# Mutating an antibody Fv against a hemerythrin cation-binding protein

The target is a hemerythrin HHE cation-binding protein from Chromatiales, possibly a single domain of it: MQTIQDFFTHDHRDCDHRLADLETSVADKDWAAAENACVQFQHDLERHLQREETLLFPAIETFTGSSGGPTEVMRREHDQMRALLADVRDTLARQEVDACLGNIETLMTLIQLHNVKEEQILYPMADKHLSGQRDALMDQVRTLAPA

The starting binder is an antibody Fv: VH: QVQLQESGPGLVAPSQSLSITCTVSGFSLTSYTVNWVRQPPGKGLEWLGMISTGGTAYYNSALKSRLSISKDNSKSQVFLKMNSLHTDDTARYYCARMYIASLDYWGQGTTVTVSS VL: DIVLTQSPASLSASVGETVTITCRASGNIDYIVAWYQQKQGKSPQLLVYYTSFLEDGVPSRFSGSGSGTQYSLKINSLQPDDFGSYYCQHFDVKITFGGGTKLEIK

Folding the sequences together gives this model.
Amino acid sequence: MQTIQDFFTHDHRDCDHRLADLETSVADKDWAAAENACVQFQHDLERHLQREETLLFPAIETFTGSSGGPTEVMRREHDQMRALLADVRDTLARQEVDACLGNIETLMTLIQLHNVKEEQILYPMADKHLSGQRDALMDQVRTLAPA
Amino acid sequence: QVQLQESGPGLVAPSQSLSITCTVSGFSLTSYTVNWVRQPPGKGLEWLGMISTGGTAYYNSALKSRLSISKDNSKSQVFLKMNSLHTDDTARYYCARMYIASLDYWGQGTTVTVSS
Amino acid sequence: DIVLTQSPASLSASVGETVTITCRASGNIDYIVAWYQQKQGKSPQLLVYYTSFLEDGVPSRFSGSGSGTQYSLKINSLQPDDFGSYYCQHFDVKITFGGGTKLEIK
Repeated sequence: MQTIQDFFTHDHRDCDHRLADLETSVADKDWAAAENACVQFQHDLERHLQREETLLFPAIETFTGSSGGPTEVMRREHDQMRALLADVRDTLARQEVDACLGNIETLMTLIQLHNVKEEQILYPMADKHLSGQRDALMDQVRTLAPA
Repeated sequence: QVQLQESGPGLVAPSQSLSITCTVSGFSLTSYTVNWVRQPPGKGLEWLGMISTGGTAYYNSALKSRLSISKDNSKSQVFLKMNSLHTDDTARYYCARMYIASLDYWGQGTTVTVSS
Repeated sequence: DIVLTQSPASLSASVGETVTITCRASGNIDYIVAWYQQKQGKSPQLLVYYTSFLEDGVPSRFSGSGSGTQYSLKINSLQPDDFGSYYCQHFDVKITFGGGTKLEIK
């Protein structure tokens, strides 16, 4: 049986690989590859965020009894990621190498710190508290189409 | 049953090195991180360091130059080494398992006395 | 590095009273707080993780709360078994402990 932690940690690694491909392409000034990598990263990141925001976080909020706790922090950081990705896209479209790499580095740091909190705390907590609902939740997560 | 048990030397002379072994059972060192914590007599808890599931060690910044943490996953053992001992290193030394950013199981600890 | 300041350092109370122990952080710690009980001569035992979740087997008279830099452990209707030392803890790759609170019977 696949755990919440296993699934979502794998999702994080997939997003990490996409962002690393984007960084490499921008550093090499391979603009066609960079644009393709950015589209793939944006697609994978947004699907990951939607899985959390629409399915996982509401399930967590049920056992915490509040939307103003840990999931509020995660949702705020998700919005920061979207804003930073917009900055990456703007500088990529202008082919501004140094600015784009700076924005990518800032985004990578935010994602890494965010992922530690989810992987070490929130996902294990969800697996512990949602064990009776896990299979049904994960079926919905796997089939979720991006909005 | 999750268990952790520390084994150390008891009495050690100043300037020598300390080696403590934490033997674990009921969980895998590839799945959980283990932390070292000490407590001087009558004082509070002081974190020493940890070793990640992947084998990367992290240390208390004030003690980093004297500490080494390693593990042997196949023997279910985690090792603490501390060099250049002082008498104020006298403490009870614990190993503990981390889960959800918290230390959910602790060994009973082993007392180390640093004295001539 | 985050510093945790625990107060009070020592507290006397009677069986049946309600007490509150506080843990103040030098910066925002985002609910990543645990609380431990340590009885004389014993290893610490986890009571509360992630601010407010009780570890299995911990009586419901214990509760944790807080946000930002201010966190608390509350013990309702003190029992004889509740006397001992209490520590708060934060995790950010490294672990930091509060200085402890000794809870003694009055």

The site is largely helical. Target P70, I121, P124 and M125 form a nonpolar patch, met by heavy-chain CDR-H3 and light-chain CDR-L1 and CDR-L2. Around it lie a glycine-rich target loop and the polar target side chains K117, K128 and H129.

Every structure and outcome here comes from prediction, with nothing measured at the bench. Residues are numbered sequentially along each chain. Each variant is built on, and compared with, the best design so far, called the incumbent.

## Light-chain I32->V/Y50->H

The predicted binding outlook for light-chain I32->V/Y50->H is strongly positive. In CDR-L1, the shorter valine still meets target I121. In CDR-L2, histidine keeps tyrosine's contacts with target P70 and M125 but gives up I121.

Elsewhere, heavy-chain Y58 gains a hydrogen bond to target Q112 and packing against V116, while heavy-chain M98 reaches target Q120. Heavy-chain I100 and A101 leave target I121, and light-chain D30 no longer sits near the like charge of target E77. Smaller side chains may let the Fv settle differently, though neither mutation can be credited alone. This variant becomes the incumbent.

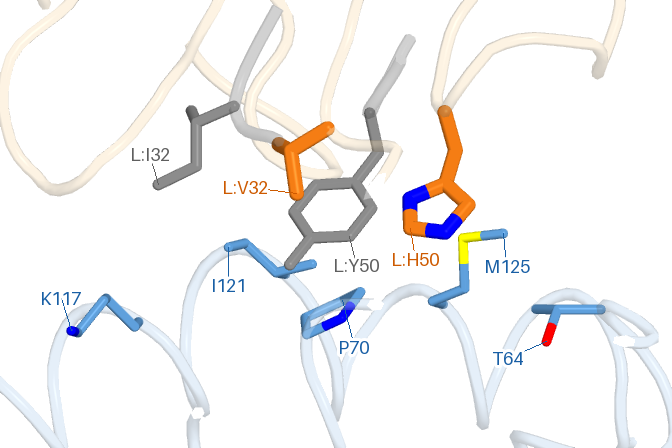
Light-chain I32->V/Y50->H near target P70, I121 and M125, with old side chains gray, new ones orange and target residues blue. Each close-up shows one of several predicted models, with close polar atoms joined by dashes; some don't hold up in repeat predictions, and the text doesn't count them.

## Light-chain H50->F/D56->E

The light-chain H50->F/D56->E variant's predicted grip is looser than before. Phenylalanine keeps target P70 and M125 and regains I121, as does heavy-chain A101. Light-chain D56, also in CDR-L2, only grazed target K128, and glutamate finds no lasting partner. The contacts do not explain the decline, and the incumbent stays.

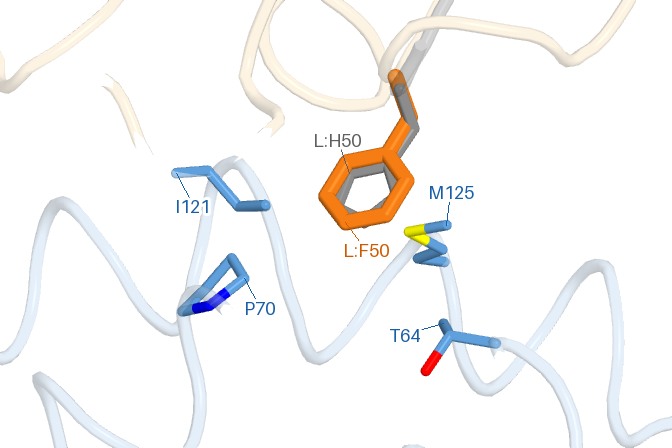
Light-chain H50->F beside target T64, P70, I121 and M125.

## Heavy-chain Y58->S

In prediction, heavy-chain Y58->S is a major setback. This CDR-H2 tyrosine hydrogen-bonds to target Q112 and lies against V116, whereas the serine variant cannot be placed reliably. Serine retains a hydroxyl but probably lacks the reach and ring surface needed here. Tyrosine stays.

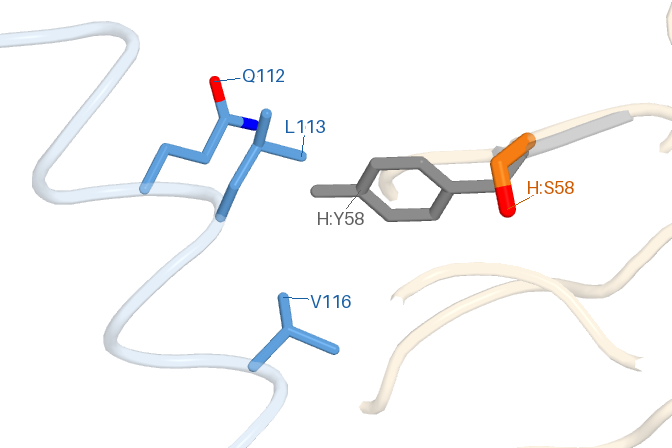
Heavy-chain Y58->S laid onto the incumbent's pose, near target Q112, L113 and V116.

## Heavy-chain Y99->F

The binder is changed by heavy-chain Y99->F, with no net effect on predicted binding. Either CDR-H3 ring rests on target P124. Aromatic faces pack well against proline, and the hydroxyl appears dispensable. With nothing gained, the incumbent stands.

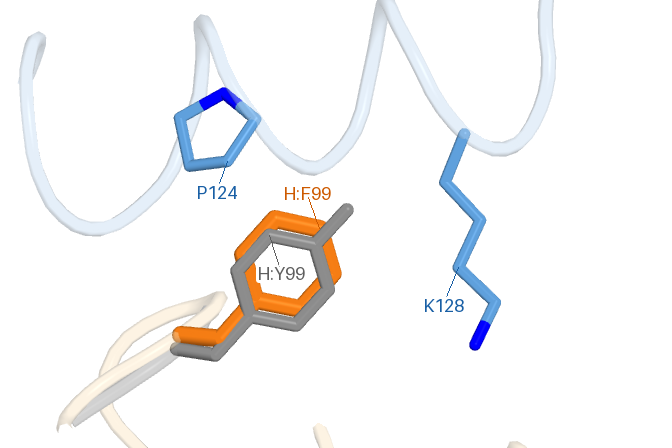
Heavy-chain Y99->F beside target P124 and K128.

## Heavy-chain T33->I

When it comes to heavy-chain T33->I, modelled binding stays about where it was. The CDR-H1 threonine merely brushes target Q120, and isoleucine packs against it. Meanwhile, heavy-chain Y58 loses its contacts with target Q112 and V116. Gain and loss may cancel, which suggests those tyrosine contacts are not always essential. The mutation is dropped.

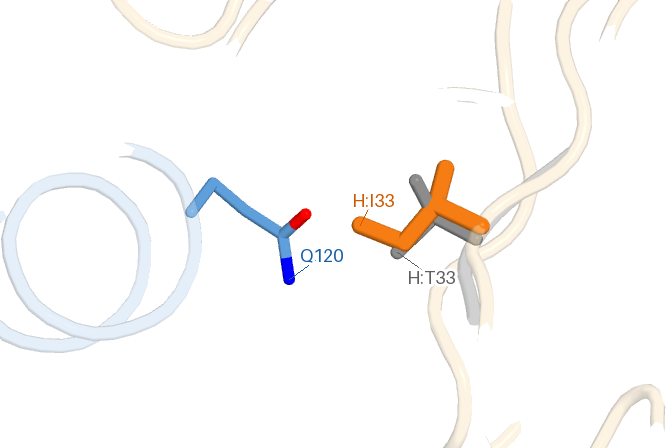
Heavy-chain T33->I beside target Q120.

## Heavy-chain I100->H/light-chain H50->W

The computed outlook for heavy-chain I100->H/light-chain H50->W is strongly negative. In the incumbent, the CDR-H3 isoleucine covers target P124, M125 and K128, and the light-chain histidine meets target P70 and M125. The variant has no dependable binding position. A polar ring on a nonpolar patch could be responsible, as could tryptophan's bulk. Neither is kept.

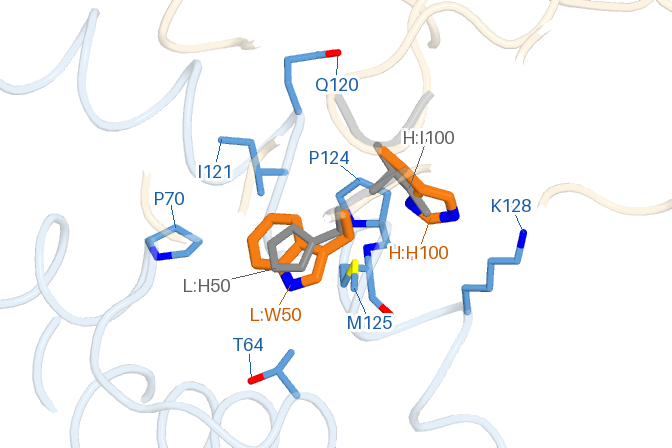
Heavy-chain I100->H/light-chain H50->W laid onto the incumbent's pose, around target P70, P124, M125 and K128.

## Light-chain D30->G/F53->Y

With light-chain D30->G/F53->Y, the expected grip is no tighter or looser. The CDR-L1 aspartate sits against target G69 and P70, while glycine only skims that region. In CDR-L2, tyrosine keeps target M125 and H129 but loses F63. Unless the mutations offset each other, the aspartate contributes little. The incumbent is unchanged.

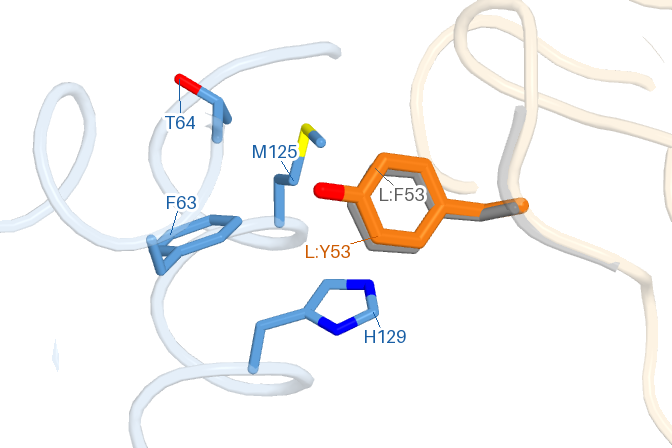
Light-chain F53->Y beside target F63, T64, M125 and H129.

## Heavy-chain Y58->I/light-chain Y31->L

Heavy-chain Y58->I/light-chain Y31->L amounts to a predicted setback. Isoleucine loses the contacts with target Q112 and V116 and forms no steady replacement. In CDR-L1, tyrosine covers target G68 and G69, but leucine reaches only G69. A flat ring may suit the exposed backbone of glycines better, although either loss could explain the result. Both tyrosines stay.

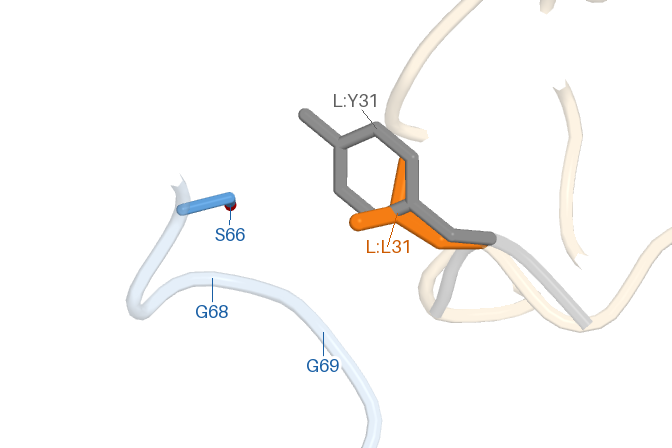
Light-chain Y31->L beside target S66, G68 and G69.

## Heavy-chain I100->L

After heavy-chain I100->L, predicted binding is severely impaired. Isoleucine lies across target P124, M125 and K128, yet the leucine variant yields no trustworthy pose. The two side chains match in size and are both nonpolar, so shape probably matters: isoleucine branches one carbon closer to the backbone. It is retained.

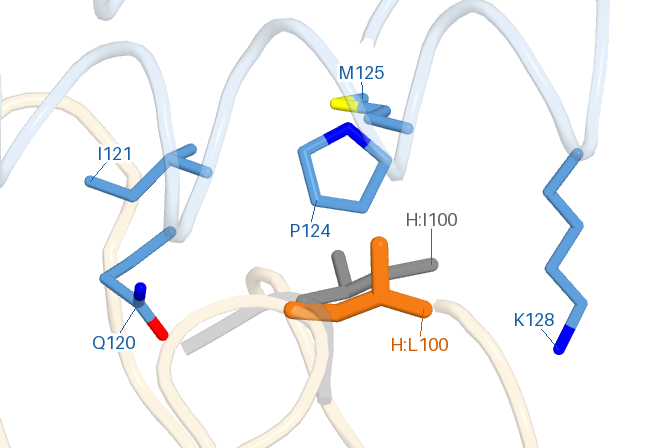
Heavy-chain I100->L among target Q120, I121, P124, M125 and K128.

## Light-chain D30->Y

With light-chain D30->Y, modelled binding gets better. Aspartate touches target G69 and P70, whereas tyrosine packs against G69 and V73 and hydrogen-bonds to R76. Light-chain F53 loses its contact with target M125. Since glycine was tolerated here in a paired variant, the gain likely comes from tyrosine's added reach more than from removing a charge. This variant becomes the incumbent.

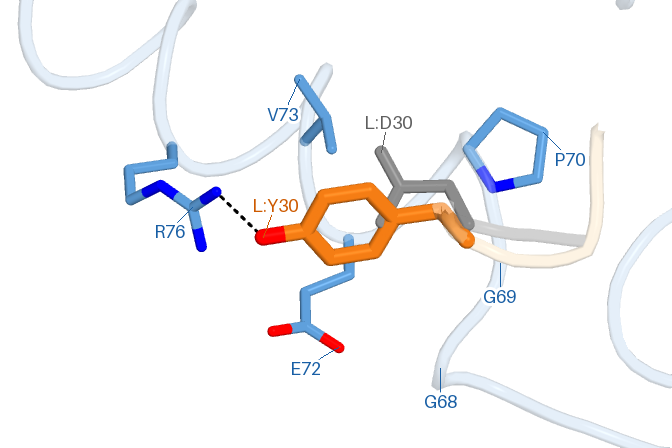
Light-chain D30->Y beside target G69, P70, V73 and R76.

## Heavy-chain T56->S/light-chain F91->I

The predicted outlook for heavy-chain T56->S/light-chain F91->I is sharply negative. In CDR-H2, a glancing contact with target Q112 disappears. In CDR-L3, phenylalanine presses against target Q120 and I121, which isoleucine hardly reaches.

Target Q120 also loses heavy-chain M98 and a hydrogen bond that heavy-chain T33 makes in the incumbent, although heavy-chain A101 gains target I121. Weaker support around target Q120 is a plausible cause. Both mutations are discarded.

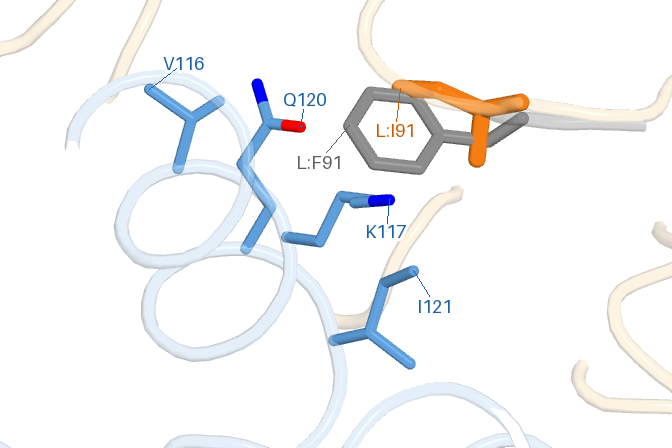
Light-chain F91->I beside target V116, K117, Q120 and I121.

## Heavy-chain M98->S/light-chain V32->Y

The heavy-chain M98->S/light-chain V32->Y variant's computed grip is much looser. The long CDR-H3 methionine packs against target Q120, which serine only grazes. Tyrosine keeps valine's contact with target I121 but loses P70. Heavy-chain A101 gains target I121 and light-chain F53 regains target M125, evidently without compensating. Lost reach at one position or crowding at the other may be to blame, and the incumbent holds.

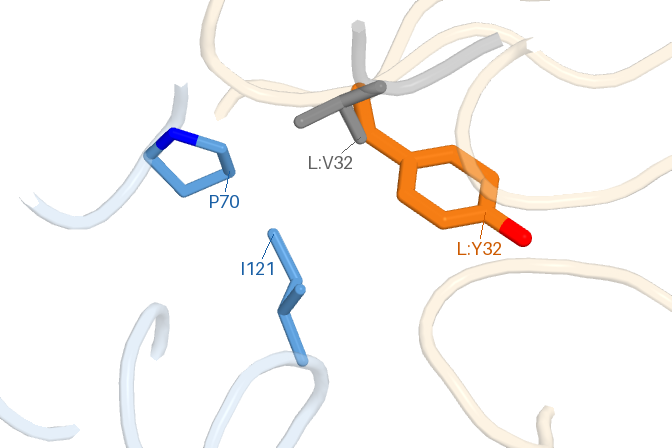
Light-chain V32->Y beside target P70 and I121.

## Heavy-chain T33->Q/Y58->N

Heavy-chain T33->Q/Y58->N is a large predicted setback. Glutamine touches target Q120 without threonine's hydrogen bond, and asparagine holds neither target Q112 nor V116. Heavy-chain M98 slips off target Q120 and light-chain V93 off target V116, while heavy-chain A101 gains target I121. Both new amides can form hydrogen bonds, but their geometry apparently does not suit these partners. Neither is adopted.

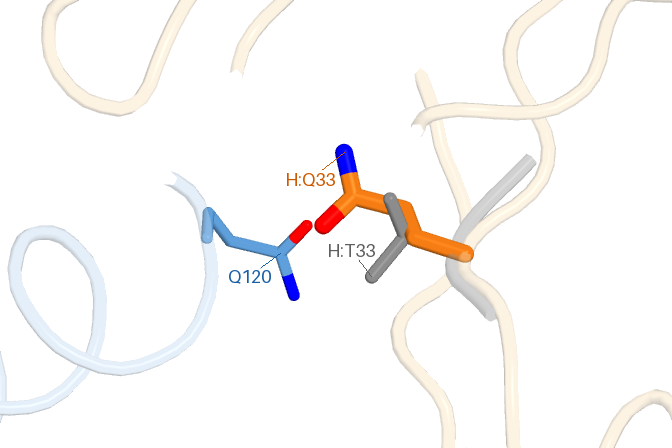
Heavy-chain T33->Q beside target Q120.

## Heavy-chain Y58->L/light-chain Y49->F

The binder is changed by heavy-chain Y58->L/light-chain Y49->F, and marked impairment is predicted. Leucine meets target L113 in place of Q112 and V116. The framework phenylalanine still lies against target K128 but lacks the hydroxyl that bonded to H129. Light-chain V93 loses target V116, and heavy-chain A101 gains target I121. Removing two hydrogen bonds is a likely cost, though their shares cannot be separated. The incumbent remains.

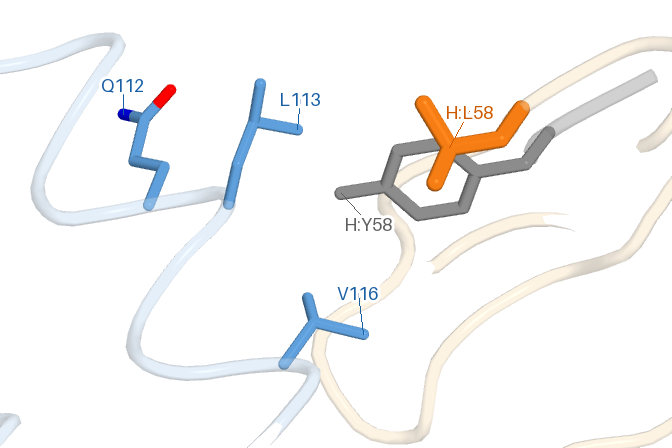
Heavy-chain Y58->L near target Q112, L113 and V116.

## Heavy-chain Y58->W/light-chain V32->L

As for heavy-chain Y58->W/light-chain V32->L, expected binding gets much worse. Tryptophan also trades target Q112 and V116 for L113, while leucine keeps valine's contacts with target P70 and I121. Light-chain V93 loses target L113, and light-chain F53 regains target M125. An aromatic ring alone may not replace tyrosine, though the larger leucine could also contribute. Neither mutation is carried forward.

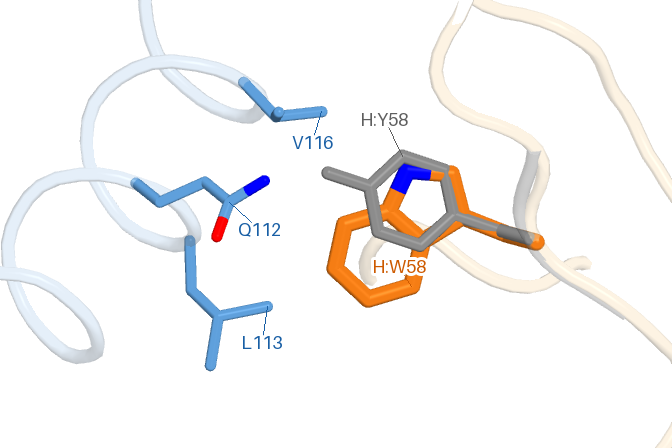
Heavy-chain Y58->W near target Q112, L113 and V116.

## What this target wants from a binder

The best design carries light-chain D30->Y/I32->V/Y50->H. It has a confidently modelled interface and is predicted to bind far better than the start: VH: QVQLQESGPGLVAPSQSLSITCTVSGFSLTSYTVNWVRQPPGKGLEWLGMISTGGTAYYNSALKSRLSISKDNSKSQVFLKMNSLHTDDTARYYCARMYIASLDYWGQGTTVTVSS VL: DIVLTQSPASLSASVGETVTITCRASGNIYYVVAWYQQKQGKSPQLLVYHTSFLEDGVPSRFSGSGSGTQYSLKINSLQPDDFGSYYCQHFDVKITFGGGTKLEIK

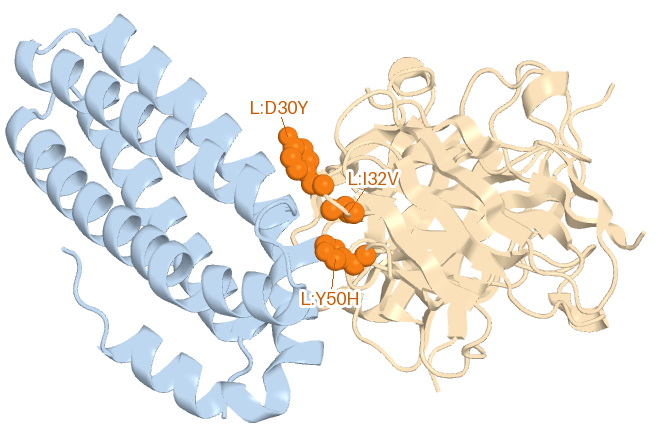
The whole final complex, with the target pale blue, the binder pale orange and side chains that differ from the start as orange spheres.

On the target's nonpolar patch, the predictions favor precise shape. Heavy-chain I100 covers target P124 and M125, and heavy-chain position 99 accepts tyrosine or phenylalanine. The compact pair of light-chain V32 and H50 meets target P70, I121 and M125, with light-chain F53 nearby on target F63 and H129.

Around the patch, they favor tyrosines that both pack and hydrogen-bond: heavy-chain Y58 at target Q112 and V116, light-chain Y30 at target V73 and R76, and light-chain Y49 at target K128 and H129. Light-chain Y31 covers the target's glycine loop. Target Q120 is held by heavy-chain T33, M98 and the A101 backbone, together with light-chain F91. Light-chain D92 forms a salt bridge with target K117 and light-chain V93 packs alongside, though neither was varied.

The predictions argue most directly against leucine at heavy-chain 100 and serine at heavy-chain 58, where no other replacement succeeded either. On the weaker evidence of paired mutations, they also disfavor enlarging light-chain 32 or 50, shrinking heavy-chain 98 or light-chain 91, and removing the hydroxyl of light-chain Y49.